Side-chain edits in a nanobody against a DUF1722 protein

Our target is a DUF1722 domain-containing protein from Lactobacillales.

Here is its sequence: MSDASLKTYQKQWAYQKYWVMAHSQQHYNALRELFKGNQWSEEKVLTFHCLIEEAQAIPPTVKSLRTAYQHVWGYFKKVASQEEKDHFKDLDAQLETKSEEMLCFLQEMTAHYQPSYLLSCRLITKGP

And here is the nanobody we start from: EVQLVESGGGLVQPGGSLTLSCAASGSVSGITIFAWYRQAPGKKRELVAGINSGGRTEYMDSVKGRFTISRDNAKNSVYLQMNSLRAEDTAVYYCAAVQLRGSSLLEYWGQGTLVTVSS

Backbone model:
Amino acid sequence: MSDASLKTYQKQWAYQKYWVMAHSQQHYNALRELFKGNQWSEEKVLTFHCLIEEAQAIPPTVKSLRTAYQHVWGYFKKVASQEEKDHFKDLDAQLETKSEEMLCFLQEMTAHYQPSYLLSCRLITKGP
Amino acid sequence: EVQLVESGGGLVQPGGSLTLSCAASGSVSGITIFAWYRQAPGKKRELVAGINSGGRTEYMDSVKGRFTISRDNAKNSVYLQMNSLRAEDTAVYYCAAVQLRGSSLLEYWGQGTLVTVSS
């Protein structure tokens, strides 16, 4: 019973970890710690839901978006062409005004290279 | 540190109402969650209701529609309105808070307030 509940919430966390990072590094770190070492419980389920909802209420900043998109980019470093690498650098340097274009580019990279995690994750499929 | 002080417990007849209050004091910045728990004699402590800083609420099934949790962020206080009380609601009710400090989640508990529902 507790193992099945834990697996359910681990999947929900994996789905949205970079989305949370895009909203709040503090909440990302707290949610990651929630799953470390401790026994899973109904108290932790409440905490999980409340922290996700609190992150949703925090608008992304350029700093938090940059961190999240750089983590997503890590999935492509080994496979991307030089042209794609240069494009990422250009968008990253201009993220203040090009954040929508960065998301679109990372979505296109995900469709092209098909990394399994990114195909279903919240940040790429639904945006910040 | 955060200190939690509950009040509002007492003896009430079935069908009656009570309001529980909990005030947080001390280093209260960063409290993300207030919750009410209860424990009847010989039973495990159970979550009754929780509320986050944005007002999102969760309730255990048996109290849904009868209990309402609310929060006053300016006063760092949380309230539990308990209506249509039943004998099975008899328990010590504990206020709890979760504080986000840096990346750490710190838990705090009050001393509890007794609610007795008896004819």

Every structure and binding effect I describe is predicted by computation, not measured.

Round one makes two edits to the binder, p.Arg56Lys in CDR2 and p.Leu100Val in CDR3, with residues numbered sequentially along each chain. Arg56 rests against the target's Glu53 and forms a salt bridge with it, while Leu100 lies against the target's Gln26 and His27. Think of this pair as a large downgrade to predicted binding. The variant has no reliable placement on the target, and we cannot tell from this round which edit is responsible. The starting design remains our best so far, the incumbent.

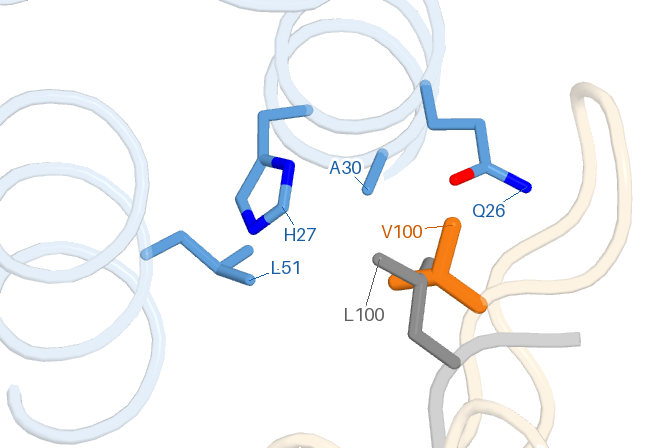
Here is p.Leu100Val, with the old side chain in gray, the new one in orange, and target residues Gln26, His27, Ala30 and Leu51 in blue. Throughout, dashed lines are the polar contacts of just the one model drawn; only those that persist from model to model count as bonds in the text.

Round two combines p.Leu100Ser and p.Ser103Tyr, both in CDR3. The leucine sits against the target's Gln26 and His27, and Ser103 touches the target's Asn29. For this binder, the combination is predicted to hinder binding severely. Again, no dependable complex emerges. Serine gives up most of leucine's nonpolar surface and tyrosine adds considerable bulk, so either could be the trouble. We keep neither.

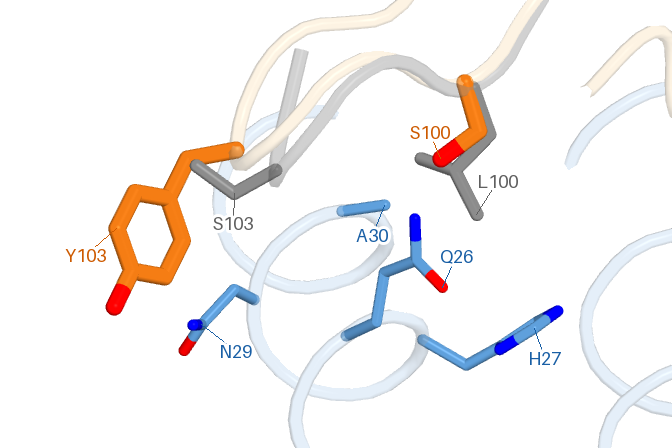
The variant with p.Leu100Ser and p.Ser103Tyr is laid onto the earlier design's pose, beside target residues Gln26, His27, Asn29 and Ala30.

Round three takes p.Leu100Val alone, shortening the side chain that meets the target's Gln26 and His27. Grafting it onto the incumbent greatly loosens its modelled grip on the target. There are no trustworthy new contacts to inspect, but this edit is enough to account for round one without blaming the lysine. Valine is still hydrophobic, so I infer that leucine's reach and shape matter here. Leu100 stays.

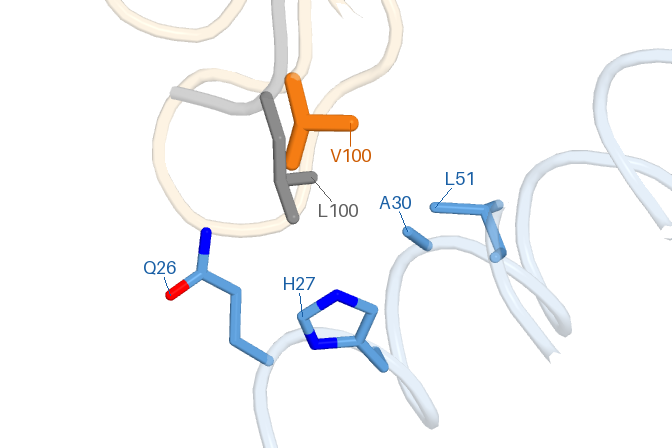
We see p.Leu100Val among target residues Gln26, His27, Ala30 and Leu51.

Round four brings p.Ile33Val in CDR1 and p.Glu107Lys in CDR3. Ile33 nestles against the target's Leu46, Thr47 and Cys50, whereas Glu107 has no consistent partner on the target. Think of these edits as a large upgrade to predicted binding. Val33 keeps Leu46 and Thr47 but lets go of Cys50, and Lys107 lies along the target's Glu43 and forms a salt bridge with it. The binder's framework joins in: Tyr37 gains a hydrogen bond to that same glutamate, and Leu47 now touches the target's Glu42. Turning a negative charge positive beside an acidic patch is an appealing explanation, though neither edit is tested alone. Both go into the new incumbent.

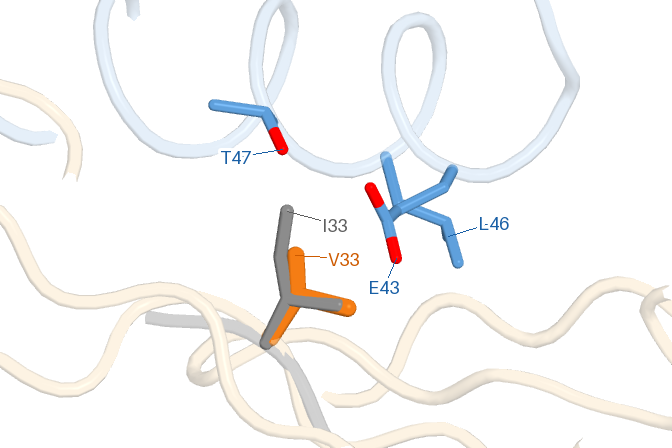
This view shows p.Ile33Val with target residues Glu43, Leu46 and Thr47, the old binder laid onto the new pose.

Round five is p.Gly50Tyr in CDR2, where the glycine only grazes the target's Leu46. For this binder, the edit sharply hinders computed binding. The variant cannot be placed with any certainty. Glycine has no side chain, and my reading is that the target comes too close here to leave room for an aromatic ring. We keep the glycine.

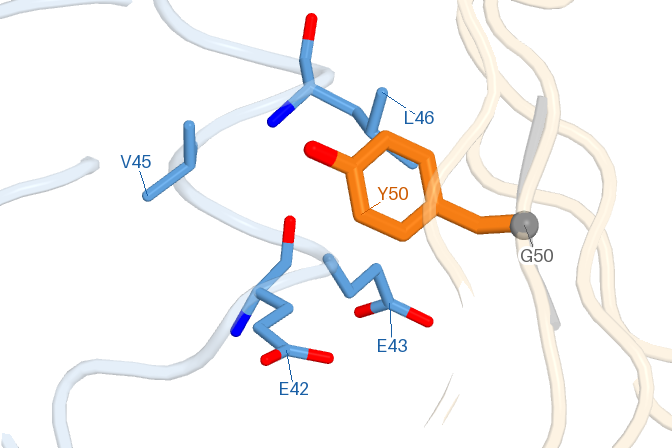
The p.Gly50Tyr variant is laid onto the earlier design's pose, with target residues Glu42, Glu43, Val45 and Leu46.

Round six changes another CDR2 glycine with p.Gly54Asp. This one brushes the target's Glu53. Grafting the edit onto the incumbent leaves its predicted grip about the same. The aspartate makes fuller contact with Glu53, which also brings two negative charges together, and the binder's Arg56 gains a hydrogen bond to the target's His49. The added contacts may roughly cancel the repulsion. We do not carry the edit forward.

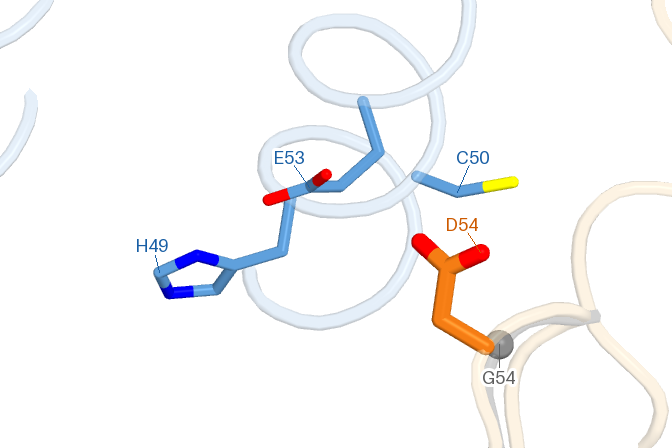
Here p.Gly54Asp appears with target residues His49, Cys50 and Glu53.

Round seven is p.Arg56Asn. In the incumbent, this CDR2 arginine stretches across the target's Leu46 and His49. Think of the edit as a downgrade to expected binding. Asparagine makes a hydrogen bond to the target's Glu53 but loses both of those contacts. A short, neutral side chain probably cannot replace arginine's long contact surface or its positive charge near an acidic residue. The incumbent stands.

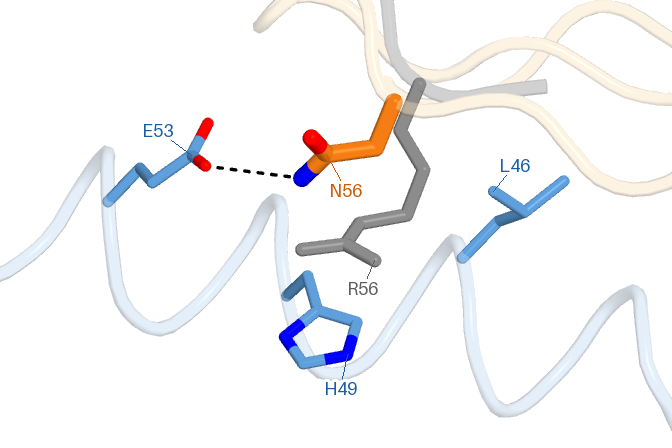
Target residues Leu46, His49 and Glu53 are drawn around p.Arg56Asn.

Round eight is p.Asn52Thr, also in CDR2. The asparagine touches the target's Leu46 and Cys50, and makes a hydrogen bond to the backbone of that leucine. For this binder, the edit is predicted to help binding. Threonine keeps both neighbours and drops the hydrogen bond, so the contacts alone do not explain the gain. Perhaps its methyl group suits this nonpolar spot better than an amide, which is costly to take out of water. Thr52 joins the incumbent.

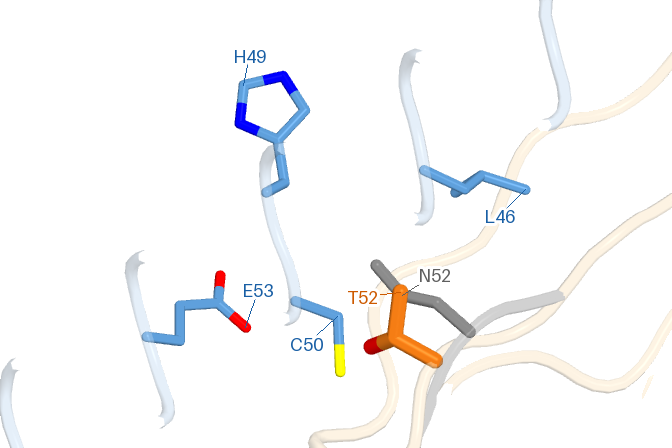
We see p.Asn52Thr beside target residues Leu46, His49, Cys50 and Glu53.

Round nine pairs p.Ser53Val in CDR2 with p.Ser103Trp in CDR3. Ser53 makes a hydrogen bond to the target's Glu54, and Ser103 both touches and hydrogen-bonds to the target's Asn29. Grafting the pair onto the incumbent loosens its modelled grip. Valine only skims the target's Cys50 and Glu54, while tryptophan leans on Asn29 without bonding to it. Losing the hydroxyl groups and their hydrogen bonds is a plausible cost, but we cannot divide it between the edits. Both serines stay.

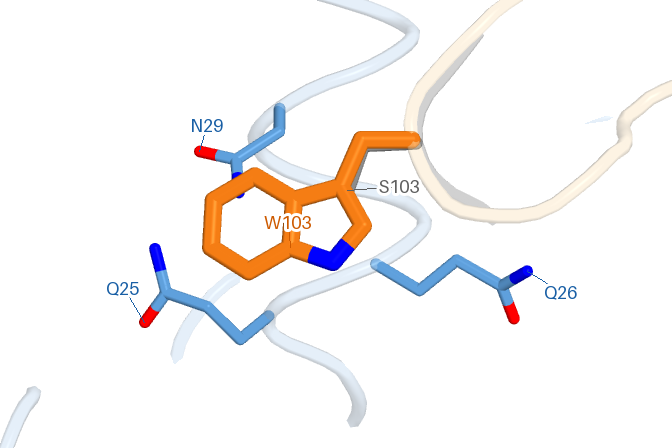
This is p.Ser103Trp with target residues Gln25, Gln26 and Asn29.

Round ten makes p.Ser53Arg by itself, replacing the serine that hydrogen-bonds to the target's Glu54. Think of it as an essentially neutral edit for predicted binding. Arginine forms a salt bridge with the same glutamate. That may be an even trade, since the attraction has to pay for shedding water and restraining a flexible side chain. The incumbent keeps its serine.

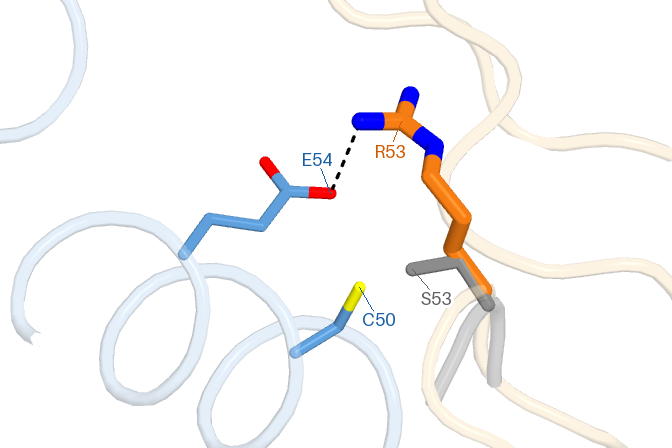
Here is p.Ser53Arg next to target residues Cys50 and Glu54.

Round eleven is p.Leu105Met in CDR3, where the leucine sits among the target's Leu34, Thr47 and Leu51. For this binder, the swap hinders computed binding. Methionine holds on to Leu51 and reaches the target's Ala30, but loses Leu34 and Thr47. Branched leucine seems to fill this largely hydrophobic space better than a slimmer, more flexible chain. We stay with leucine.

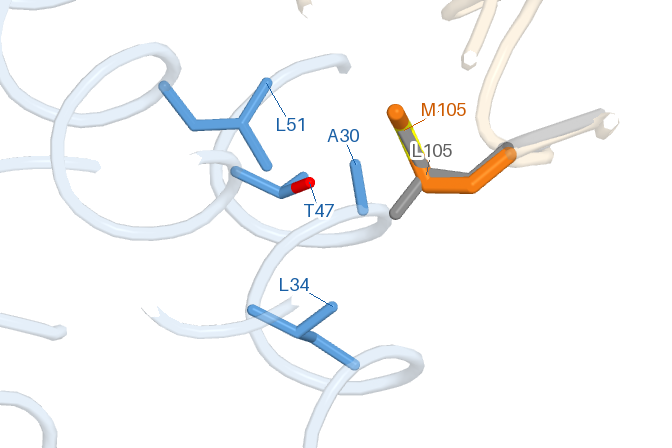
The view shows p.Leu105Met and target residues Ala30, Leu34, Thr47 and Leu51.

Round twelve takes us to CDR1 with p.Thr32Trp. The threonine rests on the target's Cys50. Grafting tryptophan onto the incumbent is predicted to loosen its grip drastically. With no credible bound arrangement to examine, I can only suggest that the double ring is too large for the space. We discard the edit.

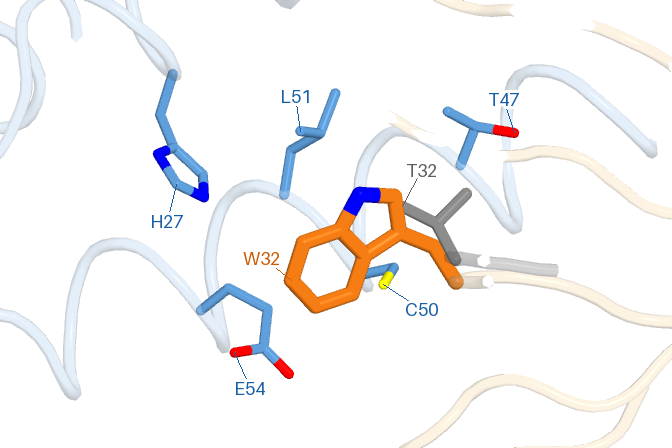
Here p.Thr32Trp is drawn with target residues His27, Thr47, Cys50, Leu51 and Glu54.

Round thirteen is p.Arg56Pro in CDR2. The arginine now lies over the target's Leu46 and His49 and also forms a salt bridge with Glu53. Think of proline here as a downgrade to modelled binding. All that remains is a glancing contact with Glu53. Proline may also constrain the loop, but the simpler inference fits asparagine too: both give up length and positive charge. Arg56 stays.

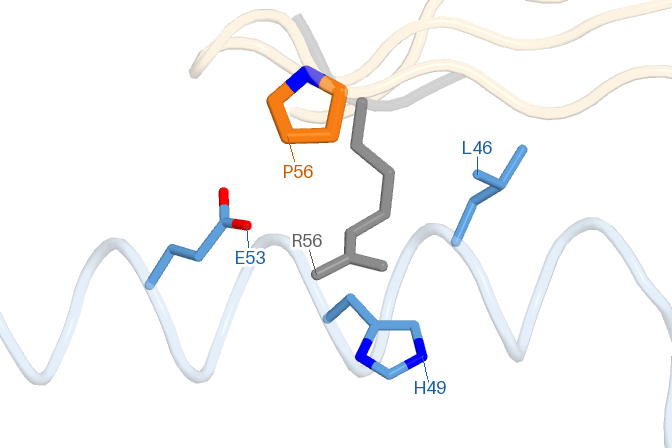
We see p.Arg56Pro with target residues Leu46, His49 and Glu53.

Round fourteen is p.Thr32Leu, again replacing the CDR1 threonine that touches the target's Cys50. For this binder, the edit helps predicted binding. Leucine keeps Cys50 and adds the target's Leu51, while the binder's Leu105 picks up the target's Ala30. A moderately sized hydrocarbon probably matches this patch better than either polar threonine or bulky tryptophan. Leu32 goes into the incumbent.

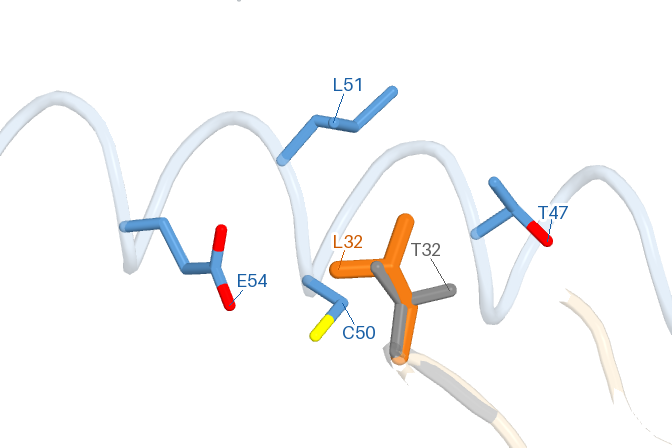
Target residues Thr47, Cys50, Leu51 and Glu54 accompany p.Thr32Leu.

Round fifteen is p.Leu32Val, trimming the side chain that meets the target's Cys50 and Leu51. Grafting it onto the incumbent leaves its expected grip roughly unchanged. Valine retains only Cys50, so reaching Leu51 is unlikely to be the main reason leucine beats threonine. Valine is shaped much like threonine, with a methyl in place of the hydroxyl, which points to nonpolar character as the useful feature. We keep Leu32.

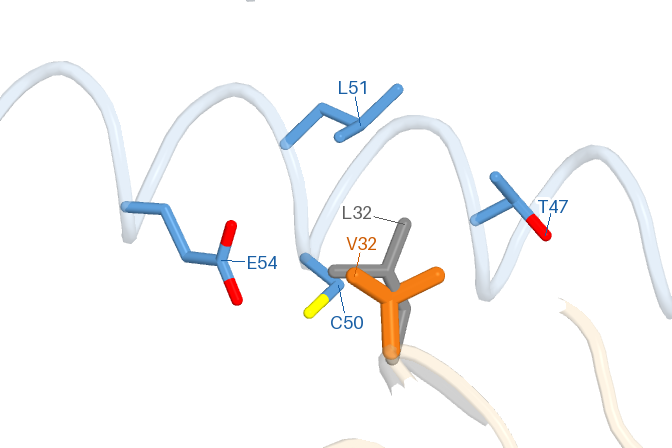
This is p.Leu32Val beside target residues Thr47, Cys50, Leu51 and Glu54.

The best design overall therefore carries p.Thr32Leu, p.Ile33Val, p.Asn52Thr and p.Glu107Lys. It is predicted to bind far better than the start, and its interface is modelled with confidence.

Here is its sequence: EVQLVESGGGLVQPGGSLTLSCAASGSVSGILVFAWYRQAPGKKRELVAGITSGGRTEYMDSVKGRFTISRDNAKNSVYLQMNSLRAEDTAVYYCAAVQLRGSSLLKYWGQGTLVTVSS

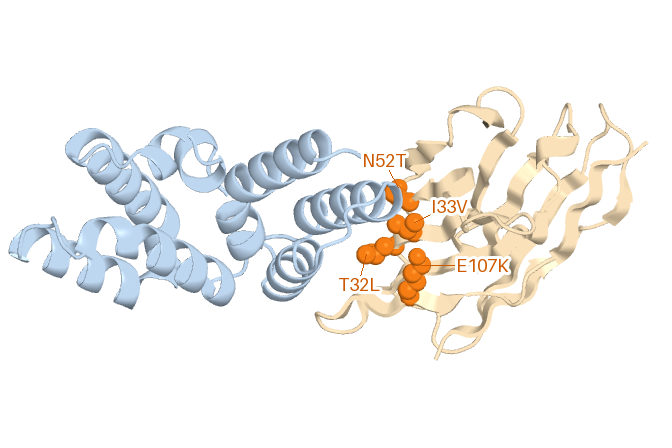
The whole final complex has the target in pale blue and the binder in pale orange, with side chains that differ from the start as orange spheres.

So what does this helical surface want from a binder? The predictions favor compact, mostly nonpolar side chains over the target's Leu46, Thr47, Cys50 and Leu51. On the binder, that means leucine or valine at 32 and threonine at 52, alongside a Val33 whose separate contribution is unknown. In CDR3 they favor leucine at 100, against the target's Gln26 and His27, and at 105, among the target's Ala30, Leu34, Thr47 and Leu51.

Around that patch, they favor long, positive side chains facing the target's glutamates: the binder's Arg56 toward Glu53, and probably its Lys107 toward Glu43, which framework Tyr37 also engages. The binder's serines at 53 and 103 are reasonable to keep, although arginine does about as well at 53.

The changes to avoid in the binder, by these predictions, are large aromatic rings at 32 and 50, valine at 100, methionine at 105, short uncharged residues at 56, and hydrophobic replacements for both of those serines at once.